# A minibinder for prefoldin subunit 2

Our target is prefoldin subunit 2 from Plagiorchiida.

Target sequence: MSTSSKAKPLSEEEIVEGFNRLRYEQRSIASKINDLEMDQREHNMVIKVLQGVDPNRKCMRMIDNVLIERQVKDILPALQLNVQKMTECIENLTKQFEEKGWELQRYKTEHKIRIAGEKESNEPEKKDVTSSGVLVS

Starting binder: NSRLIIKRIRADMSPEELARAVAEILRELGVEVESVTIRYNPNSSRGVIRLELRTKRGERIEAFIIRTGDKIDIIIIPEVREQ

Modelled complex:
Amino acid sequence: MSTSSKAKPLSEEEIVEGFNRLRYEQRSIASKINDLEMDQREHNMVIKVLQGVDPNRKCMRMIDNVLIERQVKDILPALQLNVQKMTECIENLTKQFEEKGWELQRYKTEHKIRIAGEKESNEPEKKDVTSSGVLVS
Amino acid sequence: NSRLIIKRIRADMSPEELARAVAEILRELGVEVESVTIRYNPNSSRGVIRLELRTKRGERIEAFIIRTGDKIDIIIIPEVREQ
């Protein structure tokens, strides 16, 4: 297939495609946040149950296929640390989500401003003007 | 201070397989497990699986299977029946 080697401005199709990719990336970050929030709620439920148990109560804990005897007071700090790490991760992802949101707004404004400062992409215009979608004197 | 029991348990096992593994561990420790009730989110391959195990003597044992990424952490809380 011979592909065109002509350099030309982004088509409306390419602009929409780029916007949709940014939206997909933001939705992906949101999905990760939702997953972590769910995991965090489930961890907090276990912590709440254990907080209602005698701290000296003996229990068994298996990590990496090794079963060991512990007391509730030994398990709680480890679970609470996991929740704290989830909070920090959620905060970081929330910042990434917000940054992607600003990137989306800039992308939307940039392409609107370009189109408004030049001829609208949906109106008939002379296609003979190369780069007219980028610069108009 | 602890007895070491090594079992091949993987985070990608089904909730039912994980529950069976916990019951097997308890049986190796001499606990006569009669029944297991499993609670989990069926729409997620992660998160906590809650088990309520009952012994033939009517004792109740709670277990939490915590899945975080590829890691699995199991907490088993035996409950001594009073009287």
């Amino acid at each position: 297939m011979s592909t065109s080697s002509k350099a030309k401005p982004l088509s409306e199709e390419e602009i929409v495609e780029g916007f949709n990719r940014l939206r997909y990336e933001q939705r992906s970050i949101a999905s990760k946040i939702n997953d972590l929030e769910m995991d965090q709620r489930e961890h907090n439920m276990v912590i709440k149950v254990l907080q209602g148990v005698d701290p000296n109560r003996k229990c068994m804990r298996m990590i990496d296929n090794v079963l060991i005897e512990r007391q509730v007071k030994d398990i709680l700090p480890a679970l609470q640390l996991n929740v704290q790490k989830m909070t920090e991760c959620i905060e970081n992802l929330t910042k990434q989500f917000e940054e992607k949101g600003w990137e989306l707004q800039r992308y939307k404004t940039e392409h609107k401003i370009r189109i408004a400062g030049e001829k609208e992409s949906n109106e008939p215009e002379k296609k003979d003007v190369t780069s007219s979608g980028v610069l108009v004197s | 201070n602890s007895r070491l029991i090594i079992k091949r348990i993987r985070a990608d096992m089904s909730p039912e397989e994980l529950a069976r593994a916990v019951a097997e561990i308890l049986r190796e420790l001499g606990v006569e497990v009669e029944s297991v009730t499993i609670r989990y989110n069926p729409n997620s391959s992660r998160g906590v699986i809650r088990l309520e195990l009952r012994t033939k003597r009517g004792e109740r044992i709670e277990a939490f299977i915590i899945r975080t990424g590829d890691k699995i952490d199991i907490i088993i809380i035996p409950e001594v029946r009073e009287q």

Every structure and outcome here is a computed prediction, and none has been confirmed by experiment.

## Around the binder's fourth strand

We begin with I72R and V80T. The binder's I72, on its fourth strand, grazes target M62, I63 and D64, while its loop residue V80 grazes target R57. For binding, the pair is predicted to be detrimental. R72 stays just as peripheral and T80 has no steady partner, so the contacts offer little explanation.

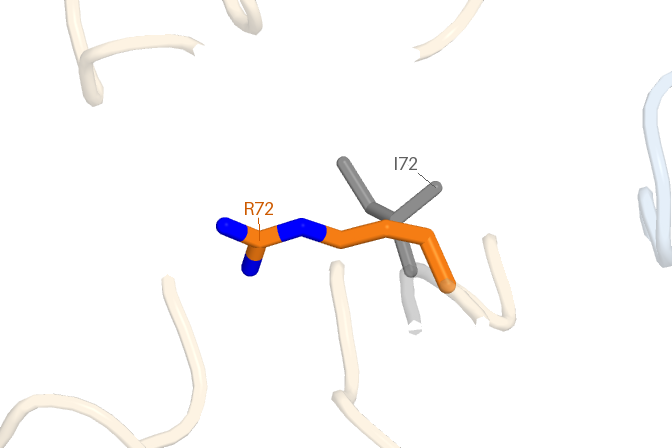
I72R, with no target residue near enough to draw; close-ups show old side chains in gray, new ones in orange and target residues in blue. Here and below, any dashes link polar atoms that lie close in one sampled model; some don't hold up in repeat predictions, and the text doesn't count them.

Next come S2R and D73L. The binder's S2 brushes target I68 and E69, and its D73 lies against target R61 and I63, forming a salt bridge with the arginine. Predicted affinity goes down. Leucine keeps the packing but cannot pair with a charge, which may contribute, though S2R comes with it. The binder's R46 also lets go of target D35.

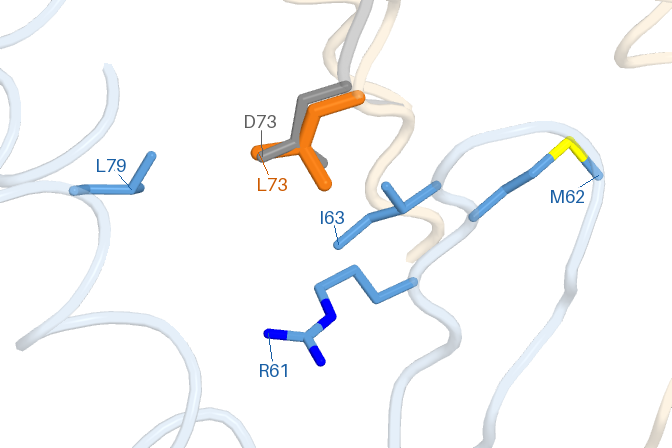
D73L beside target R61, M62, I63 and L79.

K71V replaces a fourth-strand lysine that forms a salt bridge with target D64. The substitution destabilizes the modelled complex. The short, uncharged valine finds no steady partner, and binder R46 again leaves target D35. Losing the lysine's charge pair is a plausible cause.

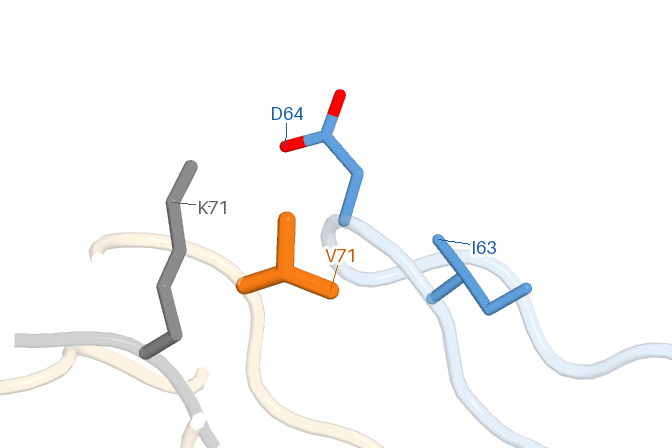
K71V beside target I63 and D64.

Now take I75M, where the binder's I75 nestles against the target's own I75 and L79. In this variant, the binder's predicted hold is weaker. Methionine reaches the same partners, while the link from binder R46 to target D35 drops out. Perhaps a rigid, branched side chain suits this hydrophobic patch better than a flexible one.

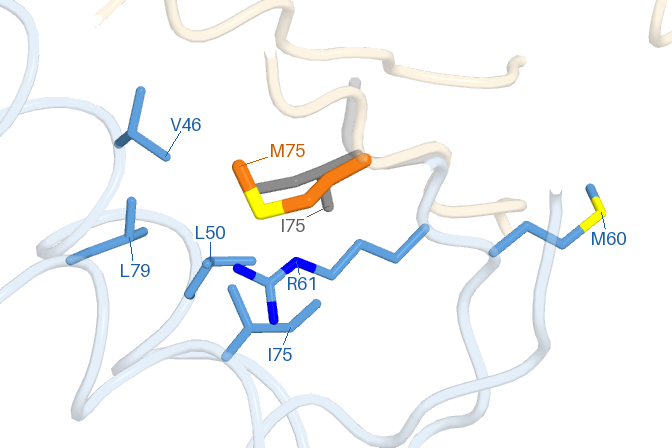
I75M among target V46, L50, I75 and L79.

Two positions along, I77Y changes a residue resting on target L50 and C59. Against the running best, still our starting design, it likely loses on predicted binding. Tyrosine keeps both partners and adds target V53, but binder I9 leaves target M62 and binder R46 loosens from target D35. The ring may fit only by shifting the binder.

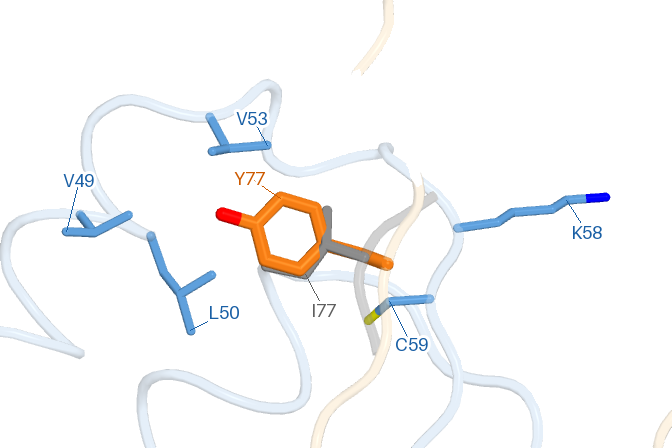
I77Y near target L50, V53 and C59.

The next step combines F64I, I74Q and I75V. The binder's third-strand F64 covers target V46 and V49, its I74 both packs and pairs backbones with target M62, and its I75 meets target I75 and L79. The combination is predicted to be severely detrimental. No reliable pose emerges, so we cannot read new contacts. Shrinking two hydrophobic side chains and making another polar may strip away too much buried surface.

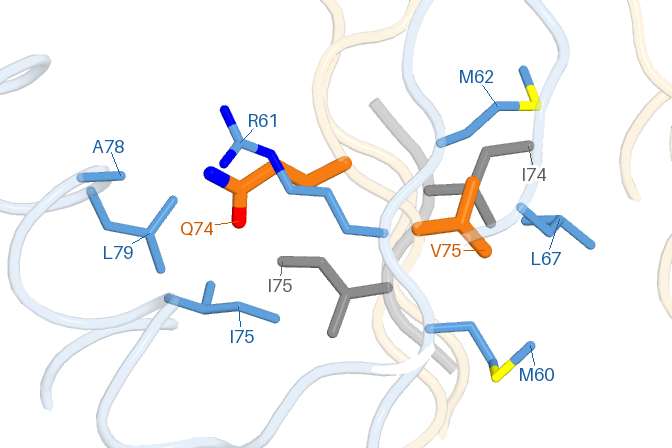
I75V and I74Q near target M62, I75 and L79.

Consider R46Q with D73S. The binder's loop residue R46 forms salt bridges with target D35 and D39, and its D73 forms one with target R61. Predicted affinity stays about level, and we keep the starting design. Q46 has no steady contact and S73 only skims target M62 and I63. However, binder Y40 gains a hydrogen bond and packing with target E42, and binder L4 meets target V66. These may compensate, suggesting that the salt bridges are replaceable.

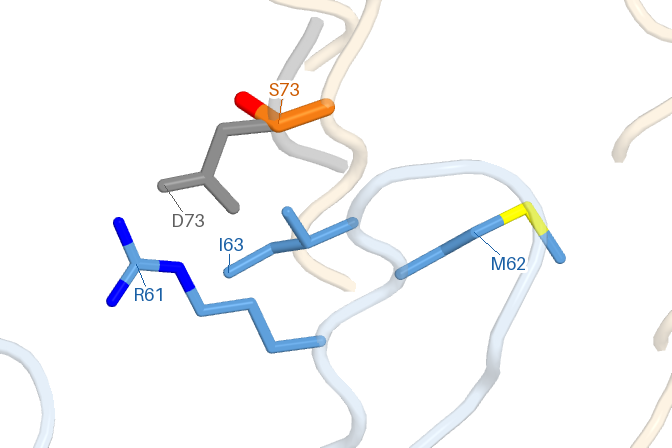
D73S beside target R61, M62 and I63.

Then we have G47D, D73N and P78L. The binder's G47 grazes target D39 and E42, its D73 pairs with target R61, and its P78 sits on target C59 with a backbone hydrogen bond to target R57. Together they greatly destabilize the modelled complex, leaving no trustworthy pose. Putting an acid beside two target acids could be costly, but so could losing the proline, and we cannot separate the three changes.

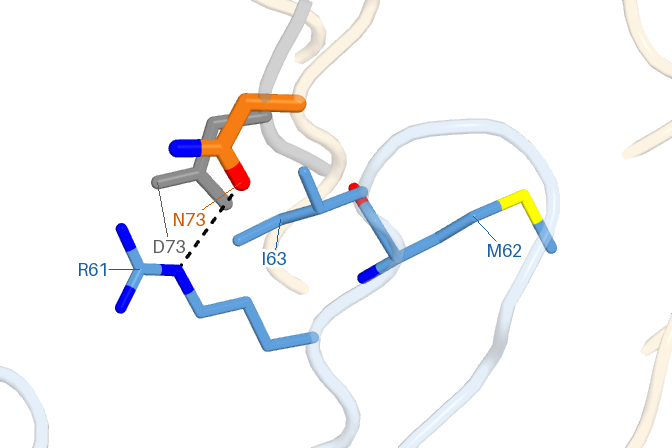
D73N beside target R61, M62 and I63.

D73E lengthens the acid that meets target R61 and I63. In this variant, the binder's predicted hold is stronger, and it becomes the running best. Glutamate preserves the packing and salt bridge, while binder Y40 gains a hydrogen bond to target E42 and settles on target M45. The extra reach may let this particular binder seat itself more comfortably.

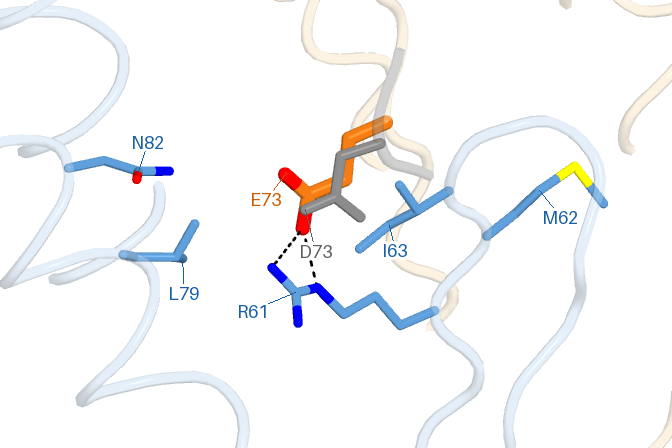
D73E with target R61, I63, L79 and N82.

## The binder's loops and the target's strands

We turn to K7S, I9H and I25F. The binder's K7 and I9 make backbone hydrogen bonds to target N65, and both I9 and its helix residue I25 lean on target M62. Against the running best, the trio likely loses heavily on predicted binding. S7 only brushes target N65, H9 disengages, and F25 moves to target L67. Binder Y40 and R46 lose contacts too. Disrupting the hydrophobic cover over target M62 is one possible cause.

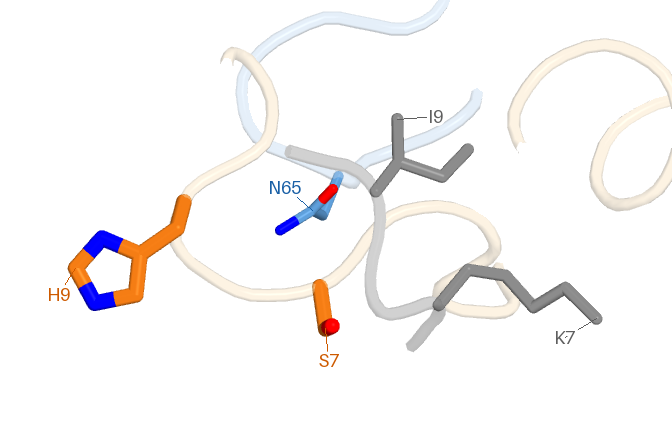
I9H and K7S near target N65, with the old binder laid onto the new pose.

S2D alters a binder residue that just reaches target I68. For binding, it is predicted to be detrimental. The aspartate now grazes target E69, where like charges may repel. Binder I5 and K7 gain backbone pairing with target L67 and N65, but binder Y40 and V48 lose packing on target M45 and V46, so the cause is uncertain.

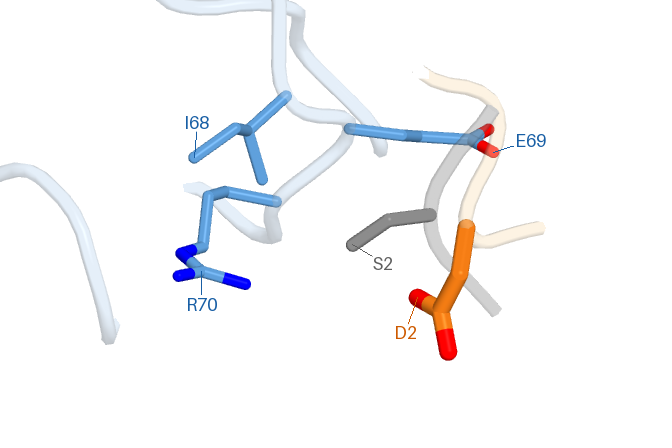
S2D near target I68, E69 and R70.

Now come E73T and I76W. The binder's E73 engages target R61 and I63, and its I76 pairs backbones with target M60. Predicted affinity falls sharply. Threonine retains only packing on target R61. Tryptophan keeps the backbone bond and spreads over target M60 and L67, while binder L29 loses target M60. Crowding by the large ring may matter, alongside the lost salt bridge.

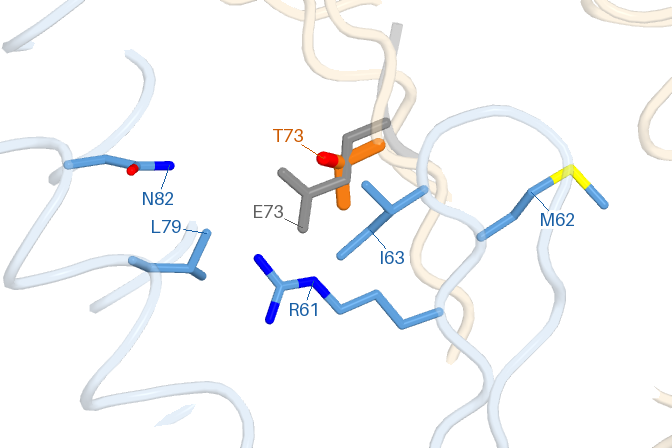
E73T with target R61, I63, L79 and N82.

The following step brings I5L, I9V and S44R, all in binder loops. I5 rests on target L67, I9 contacts target M62 and N65, and S44 has no steady partner. The set stabilizes the modelled complex, and all three are carried forward. L5 touches more lightly and V9 keeps its contacts. R44 lies on target M38 and forms salt bridges with target D39 and E42, as binder R46 releases target D35. A positive charge plausibly suits this acidic helix, though its contribution is not isolated.

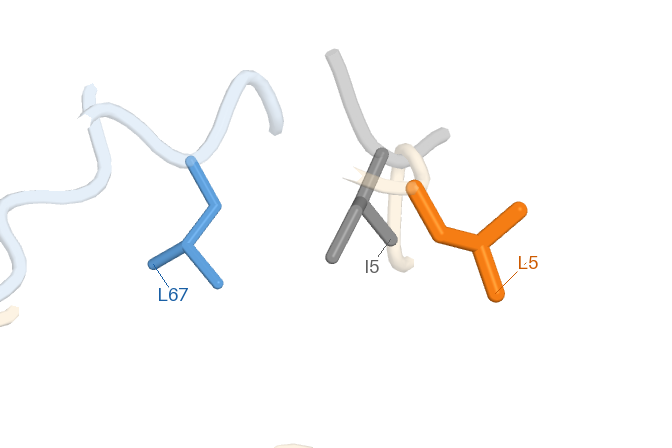
I5L beside target L67.

## Along the target's helices

T68R changes a third-strand binder residue with no steady target contact. The binder's predicted hold is essentially unchanged, so threonine stays. The arginine merely skims target H43 and N82, apparently adding little. Elsewhere, binder V80 gains target R57 while binder V9 loses target M62.

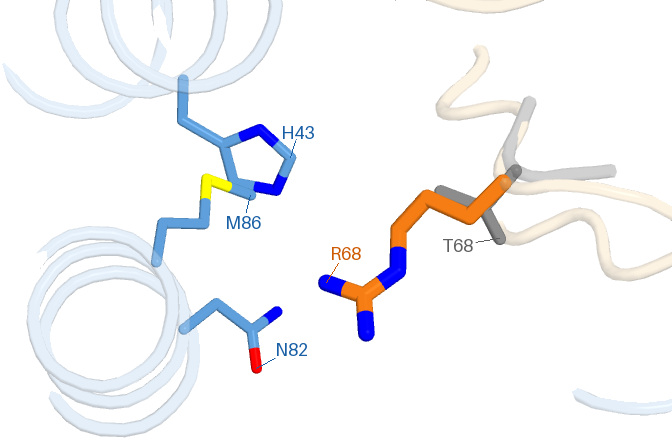
T68R near target H43, N82 and M86.

E73D shortens the acid lying against target R61 and I63. Against the running best, it likely ties on predicted binding, and we retain glutamate. Aspartate keeps the salt bridge but loses target I63, and binder I77 slips off target C59. Glutamate's earlier advantage therefore seems to depend on the surrounding sequence.

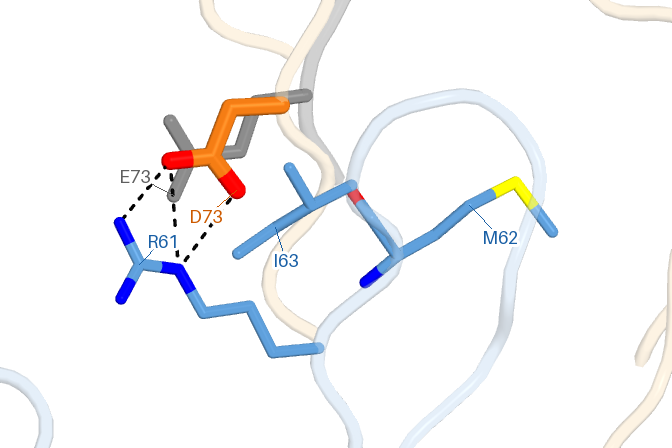
E73D beside target R61, M62 and I63.

Next are V48L and I66L. The binder's second-strand V48 contacts target E42 and M45, with a backbone hydrogen bond to the glutamate, and its third-strand I66 grazes target H43 and L79. For binding, the pair is predicted to be beneficial, and both join the running best. L48 keeps target E42 and trades M45 for V46, while L66 settles onto target H43. Binder R44 loses its contacts, but binder R46, T68 and E73 pick up target D35, D39 and N82, respectively. The leucines may together fit the helix surface more closely.

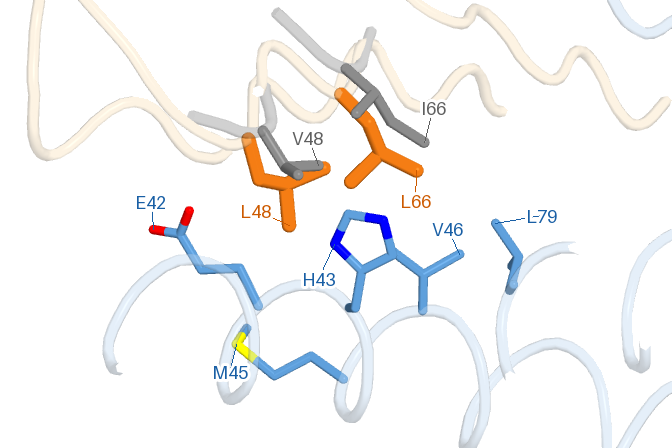
V48L and I66L against target E42, H43, M45 and V46.

K7A and E79G trim binder loop residues that lightly touch target N65 and R57, respectively. Predicted affinity is about flat, and neither is kept. A7 and binder L5 gain backbone pairing with target N65 and L67, while G79 has no steady contact. The removed side chains probably contribute little here.

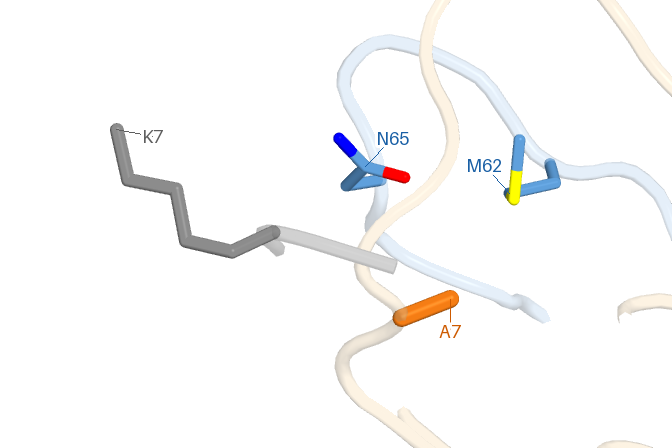
K7A near target M62 and N65, with the old binder laid onto the new pose.

Now take R46Q, I77M and E82D. The binder's R46 lies on target D35 and bridges to D39, its I77 rests on target L50, and its E82 has no steady partner. The combination destabilizes the modelled complex. Q46 only grazes target D39, M77 adds target V53, and D82 remains free. Binder R44 regains target M38 and D39, but binder T68 and E73 lose target D39 and N82. As with tyrosine, extra reach at position 77 brings no evident reward, though the other substitutions cloud the comparison.

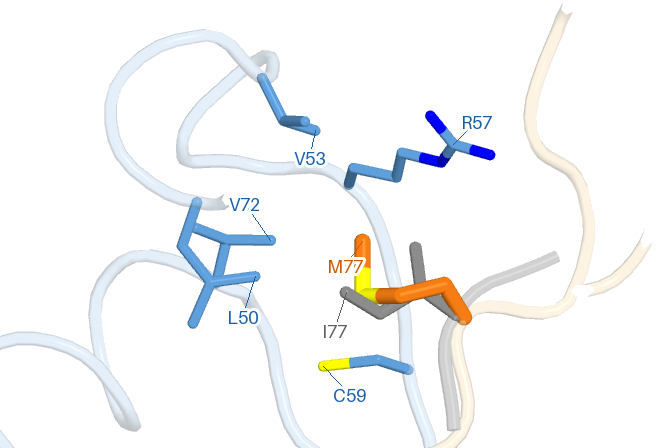
I77M near target L50, V53 and C59.

## The whole interface

The best design overall carries I5L, I9V, S44R, V48L, I66L and D73E. Its interface is confidently modelled, and its predicted binding is far better than the starting design's.

Final binder: NSRLLIKRVRADMSPEELARAVAEILRELGVEVESVTIRYNPNRSRGLIRLELRTKRGERIEAFILRTGDKIEIIIIPEVREQ

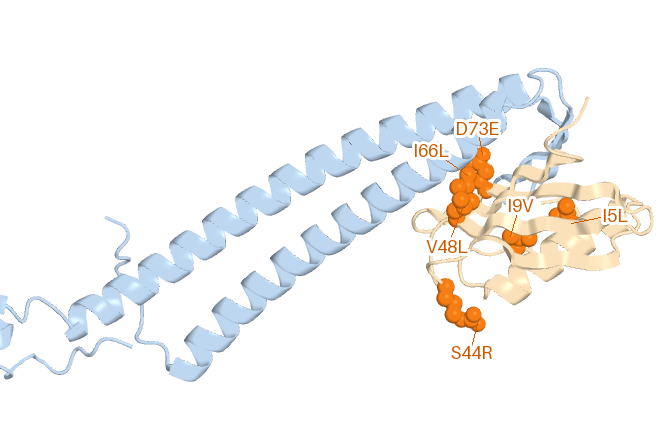
The final complex, with the target pale blue, the binder pale orange and side chains that differ from the start as orange spheres.

What does this target want? The predictions favor a binder strand that pairs with the target's, through I74 to target M62 and I76 to target M60, with P78 anchoring at target R57 and C59. They favor isoleucine at binder positions 75 and 77, facing target I75, L79 and L50. Binder positions 5, 9, 25 and 29 supply aliphatic cover for target M60, M62 and L67.

Against the target helix running from E42 to V49, the favored design presents leucines at 48 and 66 and aromatics at 40 and 64. The predictions also lean toward lysine at 71, an acid at 73 facing target R61, and an arginine at 44 or 46 near the target's acidic patch, although some of these charge pairs appear replaceable.

They disfavor large rings at binder positions 76 and 77, polar replacements at 9 and 74, and new acids beside the target's acids, with the caution that much of this evidence comes from combined substitutions.